User: Target sequence: MMNQYNDWTDDDTRWVKRELAKRKRLVDELRSFGVDLEDIVQEVSIRVWRGLCRYDPTKASRETWMTRQLEFALRDIRRKIDRGKF

Starting nanobody: QVQLQESGGGLVQPGGSLRLSCAASGSDTFFDHQGWYRQAPGKQREPVAISLEKPMTGYAEPVKGRFTISRDNAQNKVYLQMNSLKPEDTAVYYCWLEQNRKLSRSWGQGTQVTVSS

This is the structural model for those sequences.
Amino acid sequence: MMNQYNDWTDDDTRWVKRELAKRKRLVDELRSFGVDLEDIVQEVSIRVWRGLCRYDPTKASRETWMTRQLEFALRDIRRKIDRGKF
Amino acid sequence: QVQLQESGGGLVQPGGSLRLSCAASGSDTFFDHQGWYRQAPGKQREPVAISLEKPMTGYAEPVKGRFTISRDNAQNKVYLQMNSLKPEDTAVYYCWLEQNRKLSRSWGQGTQVTVSS
């Protein structure tokens, strides 16, 4: 298999933004602590990209795997805010 | 806290090459993941390249085949070899690295790359 799972496209960035828009209440909560939306997009994108480098298509679809990584990233952003580290 | 020092930027003609370096100090000698982002004037920051500890790499589509990320763990450095540069590669390039399995990420202050004839 070509390693196309590792490559990041503009469609991937748009996907991240759309998924964050679906989670507006959570995103607005993060922003209420002073976290800029662009920083949330950037952090989530790094986490999703890292996850794609290890993606196994025999276990989940690409979108399902990306969604898990995005949800983990949002949880971790909140943890860092709670610790004063974000 | 880890401090990152970027170098290697500059002015180059289209078709030229540059090698960016990112040196880490004030940390242990172990990094899980590393990468590069860039920001062109008036644009949002965008991904460029990522390198995982187990040698897997990924590239943003516009740079694939032209840019190569590499790492030297003994010297705590990460590199971005940029070949066949185009005017659209003009941006400030930021390195980042992640320690402690995802809870600590550090960013450099950026190095300017300008591709112009």

Where do they meet?

Reply: The target is an RNA polymerase sigma-70 region 2 domain-containing protein from a Bacteroidota bacterium. The nanobody's framework and CDRs cover a helical face running from acidic E38 and D39, past hydrophobic I46 and W49, to basic R50 and R54, and reach the loop around W8. All structures and binding effects here are computed, not measured.

Numbering is sequential along each chain, not by an antibody scheme. Residues are the nanobody's unless marked as the target's. Each mutant is made from the best design so far, the incumbent.

User: Does R105→I bind more tightly than the starting design?

Reply: No, just as tightly by prediction, so the incumbent stays. In CDR3, R105 forms a salt bridge with target E43 and rests on target I46, but lies near the like charges of target R50 and K80. Isoleucine packs against target E43 and I46 without a charge. Elsewhere, E98 gains a salt bridge to target R47, while R45 loses its bridges to target E38 and D39. The gains and losses may cancel.

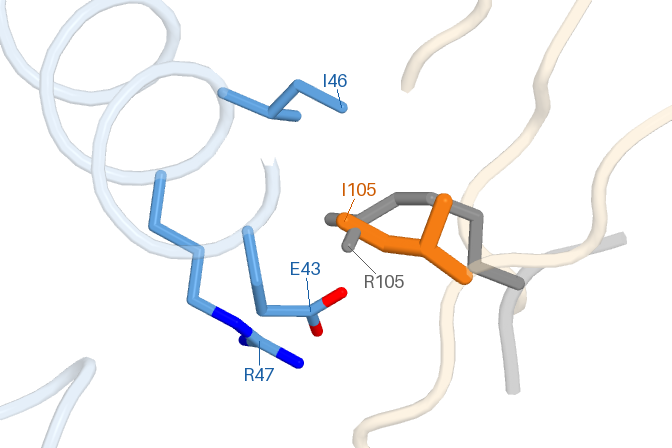
R105→I beside target E43, I46 and R47, with the old side chain gray, the new orange and target residues blue. Throughout, dashed lines are the polar contacts of just the one model drawn; a bond that most other predictions lack is treated as absent in the text.

User: Is the T29→V, K102→A, R105→A mutant worth synthesizing for tighter binding?

Reply: No, it is predicted to bind far worse, with no reliable pose. T29 and K102 have no lasting contacts, so shortening R105 is a suspect, though not isolated here.

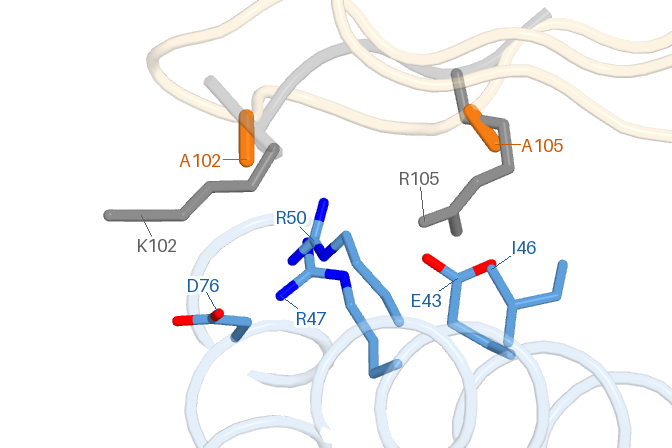
R105→A and K102→A with target E43, I46 and D76.

User: Does M56→R, L103→P, R105→A bind less or more avidly?

Reply: Far less avidly, the model says, and it cannot place the nanobody confidently. M56 in CDR2 lies against target C53, and L103 in CDR3 grazes target K80. Proline may also distort CDR3, but the causes are inseparable.

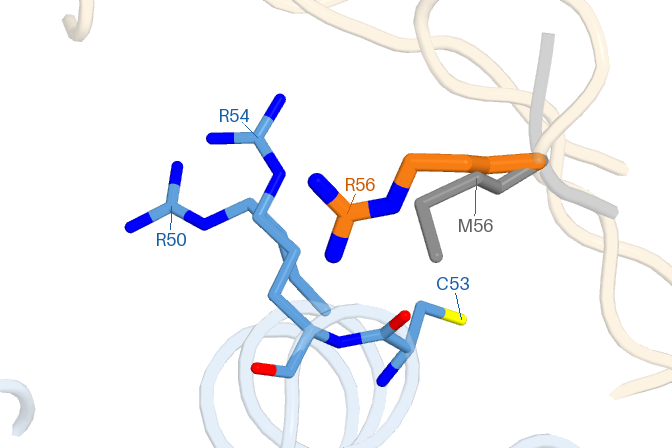
M56→R with target R50, C53 and R54.

User: Does H33→W, Y59→N, W96→F bind more tightly?

Reply: No, far less tightly in the prediction, with no dependable pose. H33 in CDR1 leans on target R50, Y59 hydrogen-bonds to target W8 backbone to backbone, and W96 covers target I46. Resizing these side chains together may spoil the fit.

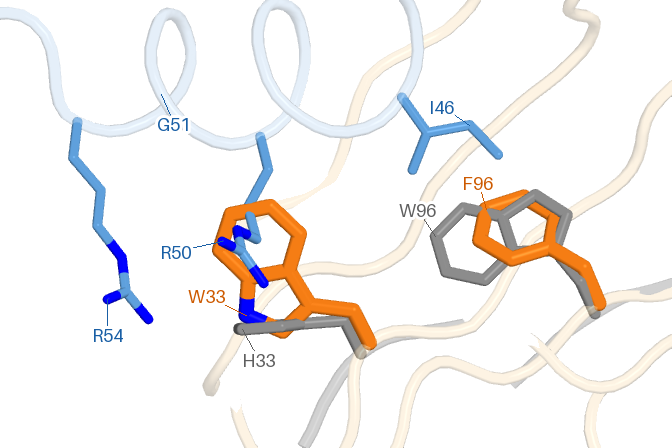
H33→W and W96→F with target I46 and R50.

User: Is T57→I worth making?

Reply: No, predicted binding is far worse and the pose uncertain. T57 in CDR2 hydrogen-bonds to target N6 through backbone, which isoleucine could also do, so the contacts don't explain this.

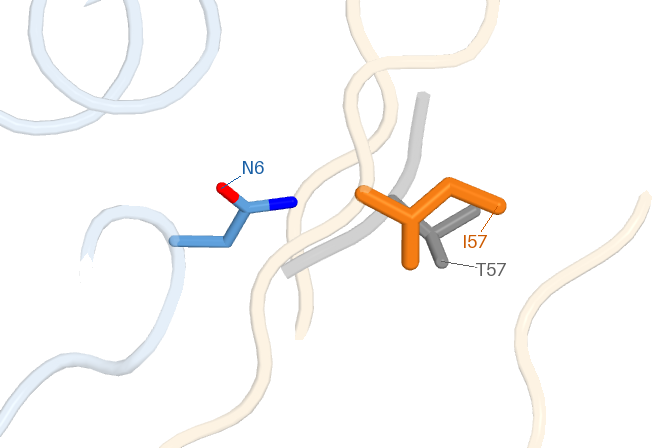
T57→I beside target N6.

User: Is E98→L, K102→A, L103→P less or more avid?

Reply: Far less avid by prediction, with no settled pose. Leucine cannot keep E98's salt bridge to target R50, and proline constrains CDR3. Either could matter.

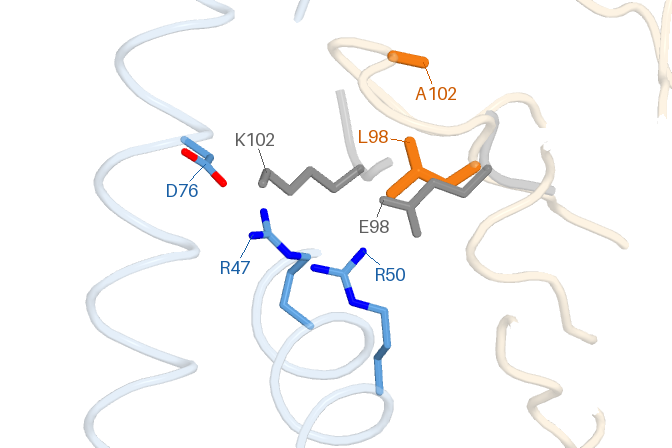
E98→L and K102→A with target R47, R50 and D76.

User: Does I50→T, L52→I, L103→G tighten binding?

Reply: No, modelled binding is far weaker, and no trustworthy pose emerges. I50 packs against target W49 and R50, and L52 against target C53 and R54. Added polarity and altered branching may disrupt this CDR2 patch, while glycine may loosen CDR3.

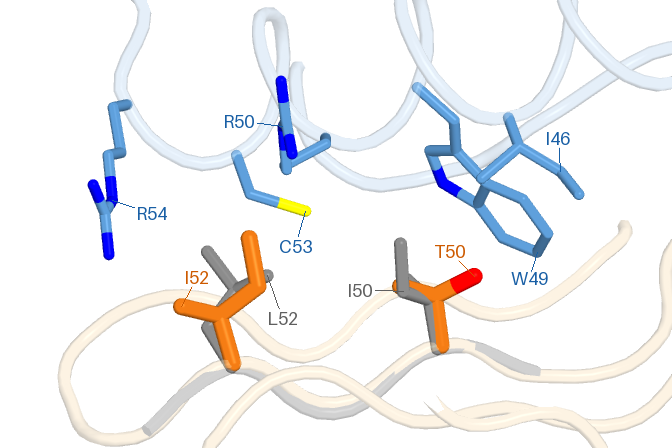
L52→I and I50→T with target W49, R50, C53 and R54.

User: Would H33→P, I50→V, Y59→R be worth synthesizing?

Reply: No, it is expected to bind far worse, and its placement is unclear. Proline may bend CDR1, valine offers target W49 less surface, and arginine replaces an aromatic residue by target W8. None is tested separately.

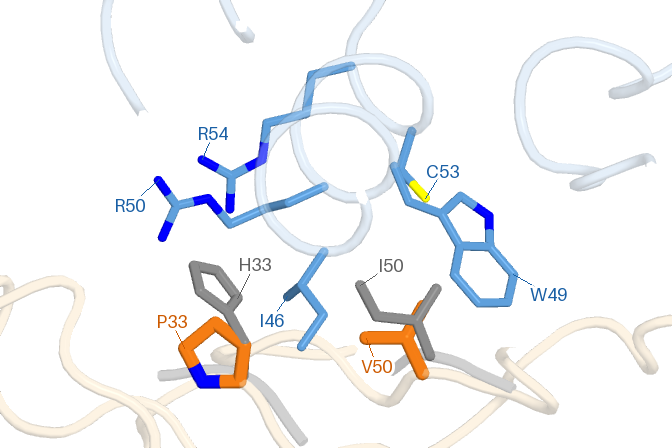
I50→V and H33→P with target W49 and R50.

User: Does H33→D bind less or more avidly?

Reply: More avidly, by prediction, and it becomes the incumbent. Histidine only packs against target R50, whereas aspartate forms a salt bridge with it. A negative charge appears to suit this basic end of the helix.

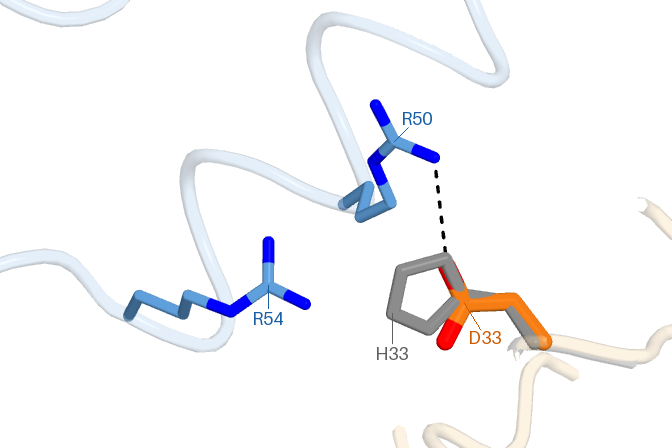
H33→D with target R50 and R54.

User: Does L52→W, E98→Q, L103→W bind more tightly than this incumbent?

Reply: No, far less tightly in the model, without a credible pose. L52 now touches target R50, C53 and R54, and L103 has a backbone hydrogen bond to target K80. Tryptophans may crowd these spots, and glutamine removes a charge paired with target R50.

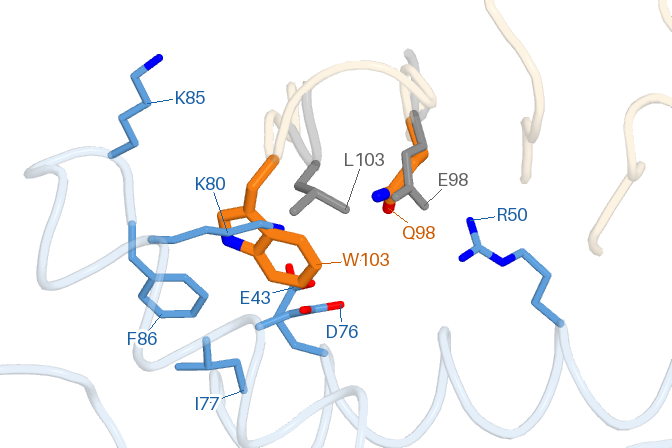
L103→W and E98→Q with target R50, D76 and K80.

User: Is K102→A alone worth making?

Reply: Probably not; predicted binding looks unchanged, so the incumbent stays. Neither side chain holds a lasting contact. The L103 hydrogen bond to target K80 disappears, as does an unfavorable approach between E46 and target D10, with no apparent net effect.

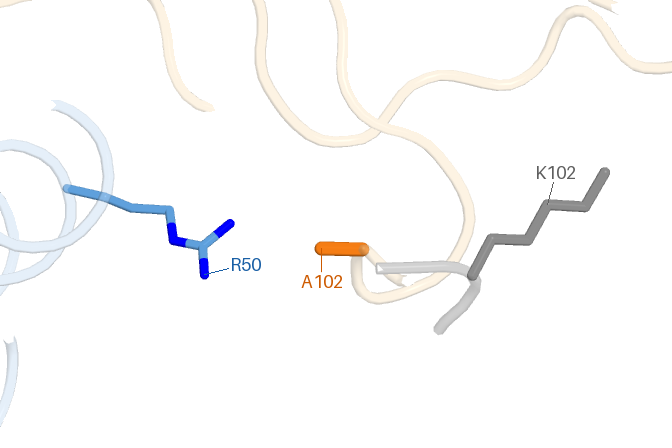
K102→A with target R50.

User: Is Y59→F, S104→P, R105→Q less or more avid?

Reply: Far less avid, as computed, with no convincing pose. Phenylalanine could keep the backbone bond to target W8. Proline at 104, where serine brushes target K80, may reshape CDR3, and glutamine gives up the salt bridge to target E43. The cause remains open.

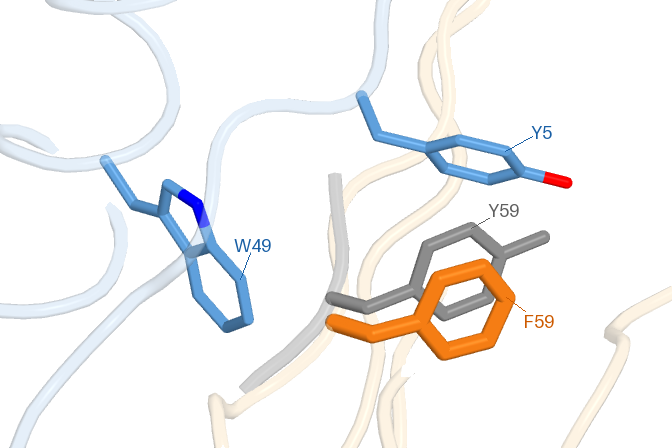
Y59→F with target Y5 and W49.

User: Does D33→L, E98→P, R105→K bind more tightly?

Reply: No, predicted binding is far weaker and the pose unresolved. Lysine keeps a positive charge for target E43, but both acidic partners of target R50 are gone, a plausible cause.

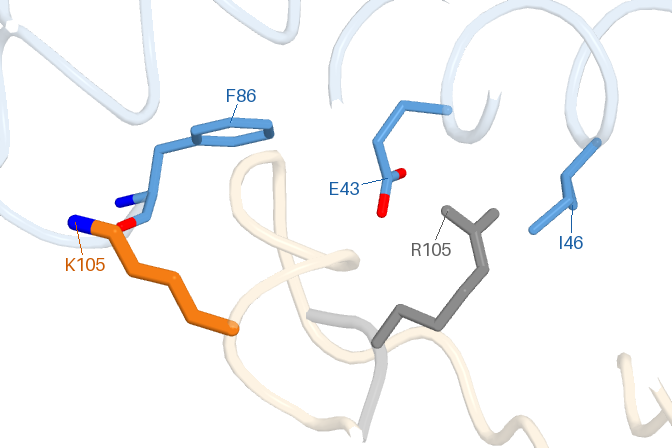
R105→K with target E43 and I46.

User: Is D33→I, G58→A, L103→I worth synthesizing?

Reply: No, it is predicted to bind far worse, with no reliable placement. The D33 salt bridge to target R50 goes. G58 skims target N6 and W49 and may have little room for a methyl, while isoleucine changes the branching near target K80.

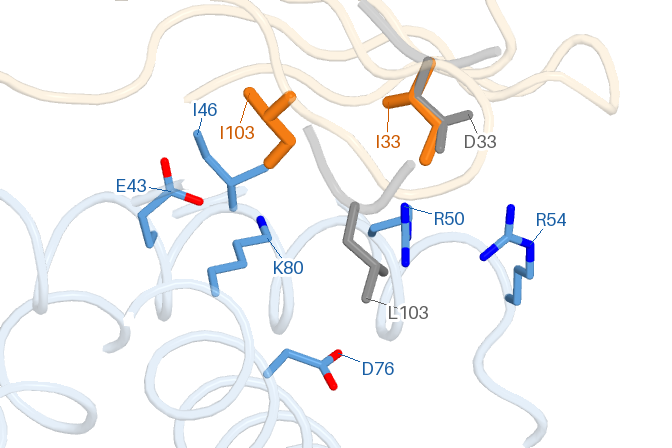
L103→I and D33→I with target R50, D76 and K80.

User: Does D33→F, E98→L, L103→N bind less or more avidly?

Reply: Far less avidly in the prediction, which finds no firm pose. Nonpolar residues again replace both partners of target R50, though asparagine near target K80 could contribute.

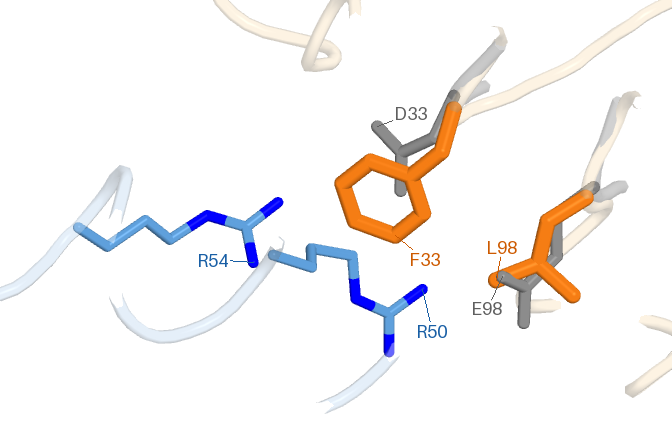
D33→F and E98→L with target R50 and R54.

User: Does D33→Q, I50→D, G58→V tighten binding?

Reply: No, computed binding is far weaker and the pose doubtful. Glutamine lacks the charge for target R50, aspartate puts a charge against target W49, and valine adds bulk where glycine had none. Any could be responsible.

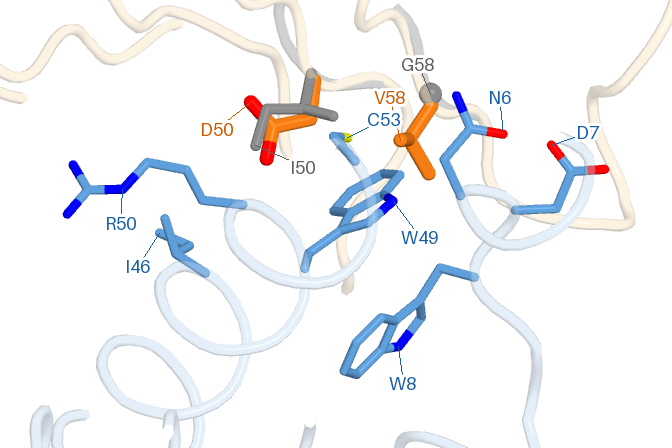
I50→D and G58→V with target N6, W49 and R50.

User: Is L103→P alone worth making?

Reply: No, it is expected to bind far worse, with no dependable pose. The backbone bond to target K80 also vanished with K102→A at no evident cost, so proline's rigidity or the lost leucine side chain seems a likelier cause. This may also help explain the earlier mutants carrying it.

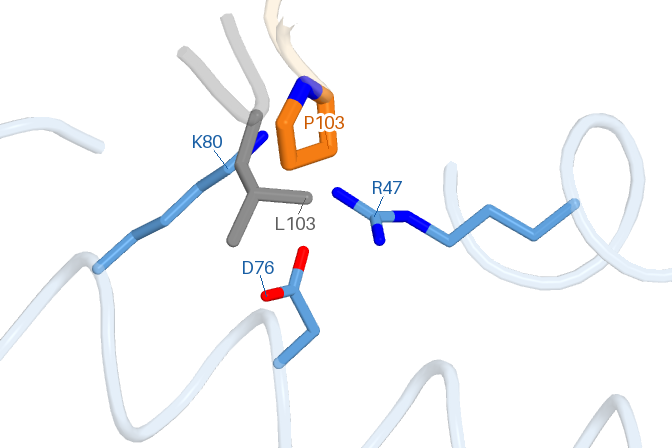
L103→P with target R47, D76 and K80.

User: Is K54→D, M56→R, T57→I less or more avid?

Reply: More avid by prediction, and it becomes the incumbent. K54 had no lasting contact, while D54 forms a salt bridge with target R54. R56 keeps methionine's packing on target C53, hydrogen-bonds to that residue's backbone and lies along target R54 despite their like charges. I57 retains the backbone bond to target N6.

The new CDR2 contacts plausibly drive the gain, but no single replacement can be credited. T57→I fared far worse alone in the starting design, so its effect seems to depend on context.

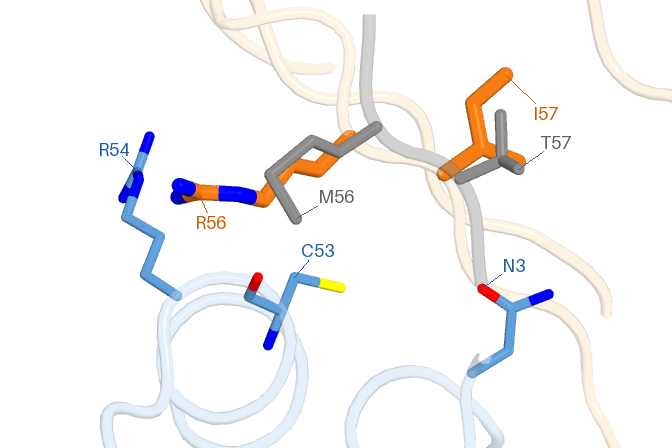
M56→R and T57→I with target N3, C53 and R54.

User: Does R105→A bind more tightly than this incumbent?

Reply: No, it is predicted to bind far less tightly, so the incumbent stays. Alanine hardly reaches target E43 and loses both the salt bridge and the packing on target I46. Elsewhere, D33 gains packing on target R50, but D54 loses its bridge to target R54. Since uncharged isoleucine was tolerated in the starting design, bulk may matter more than charge at 105.

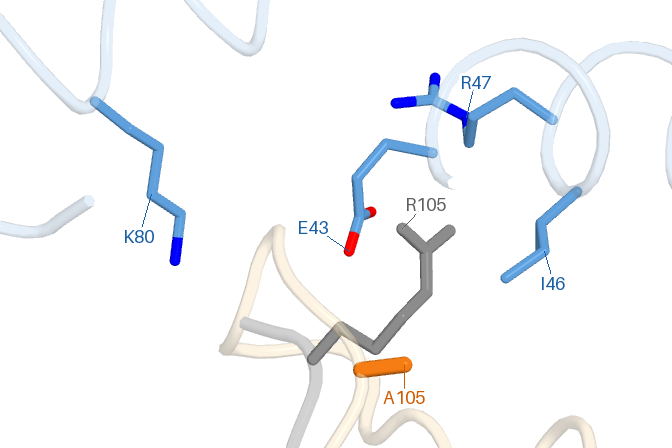
R105→A with target E43, I46, R47 and K80.

User: Which design is best overall?

Reply: The one carrying H33→D, K54→D, M56→R and T57→I. It has a confident modelled interface and is predicted to bind far better than the start.

Its sequence: QVQLQESGGGLVQPGGSLRLSCAASGSDTFFDDQGWYRQAPGKQREPVAISLEDPRIGYAEPVKGRFTISRDNAQNKVYLQMNSLKPEDTAVYYCWLEQNRKLSRSWGQGTQVTVSS

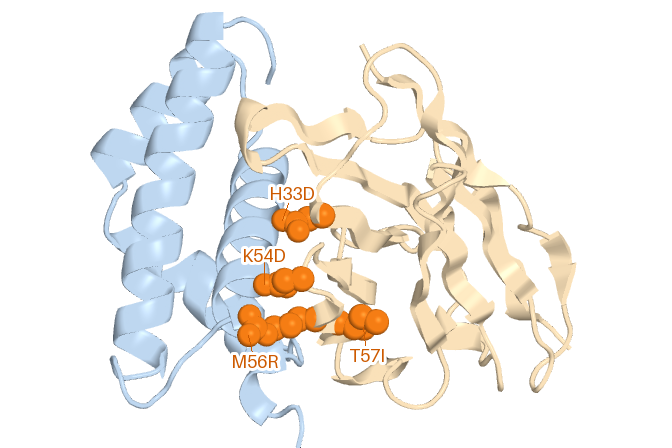
The whole final complex, with the target pale blue, the nanobody pale orange and side chains differing from the start as orange spheres.

User: What does this target want from a binder?

Reply: The predictions favor acidic side chains facing target R50 and R54: aspartate at 33 most clearly, and D54 together with R56 and I57. They favor a large side chain at 105, arginine or isoleucine, over target E43 and I46.

The modelled interface also rests on positions never varied alone. Y37, W96 and W107 cover target I46, while P47, I50 and L52 supply nonpolar packing from target W49 to C53. R45 pairs with target E38 and D39, K64 pairs with target D7, and the backbones of Y59 and E61 hold target W8.

The predictions argue against alanine at 105, proline at 103, where leucine finally packs on target D76, R79 and K80, and T57→I by itself. Less certainly, they discourage removing the acids facing target R50 or reshaping several packed positions at once.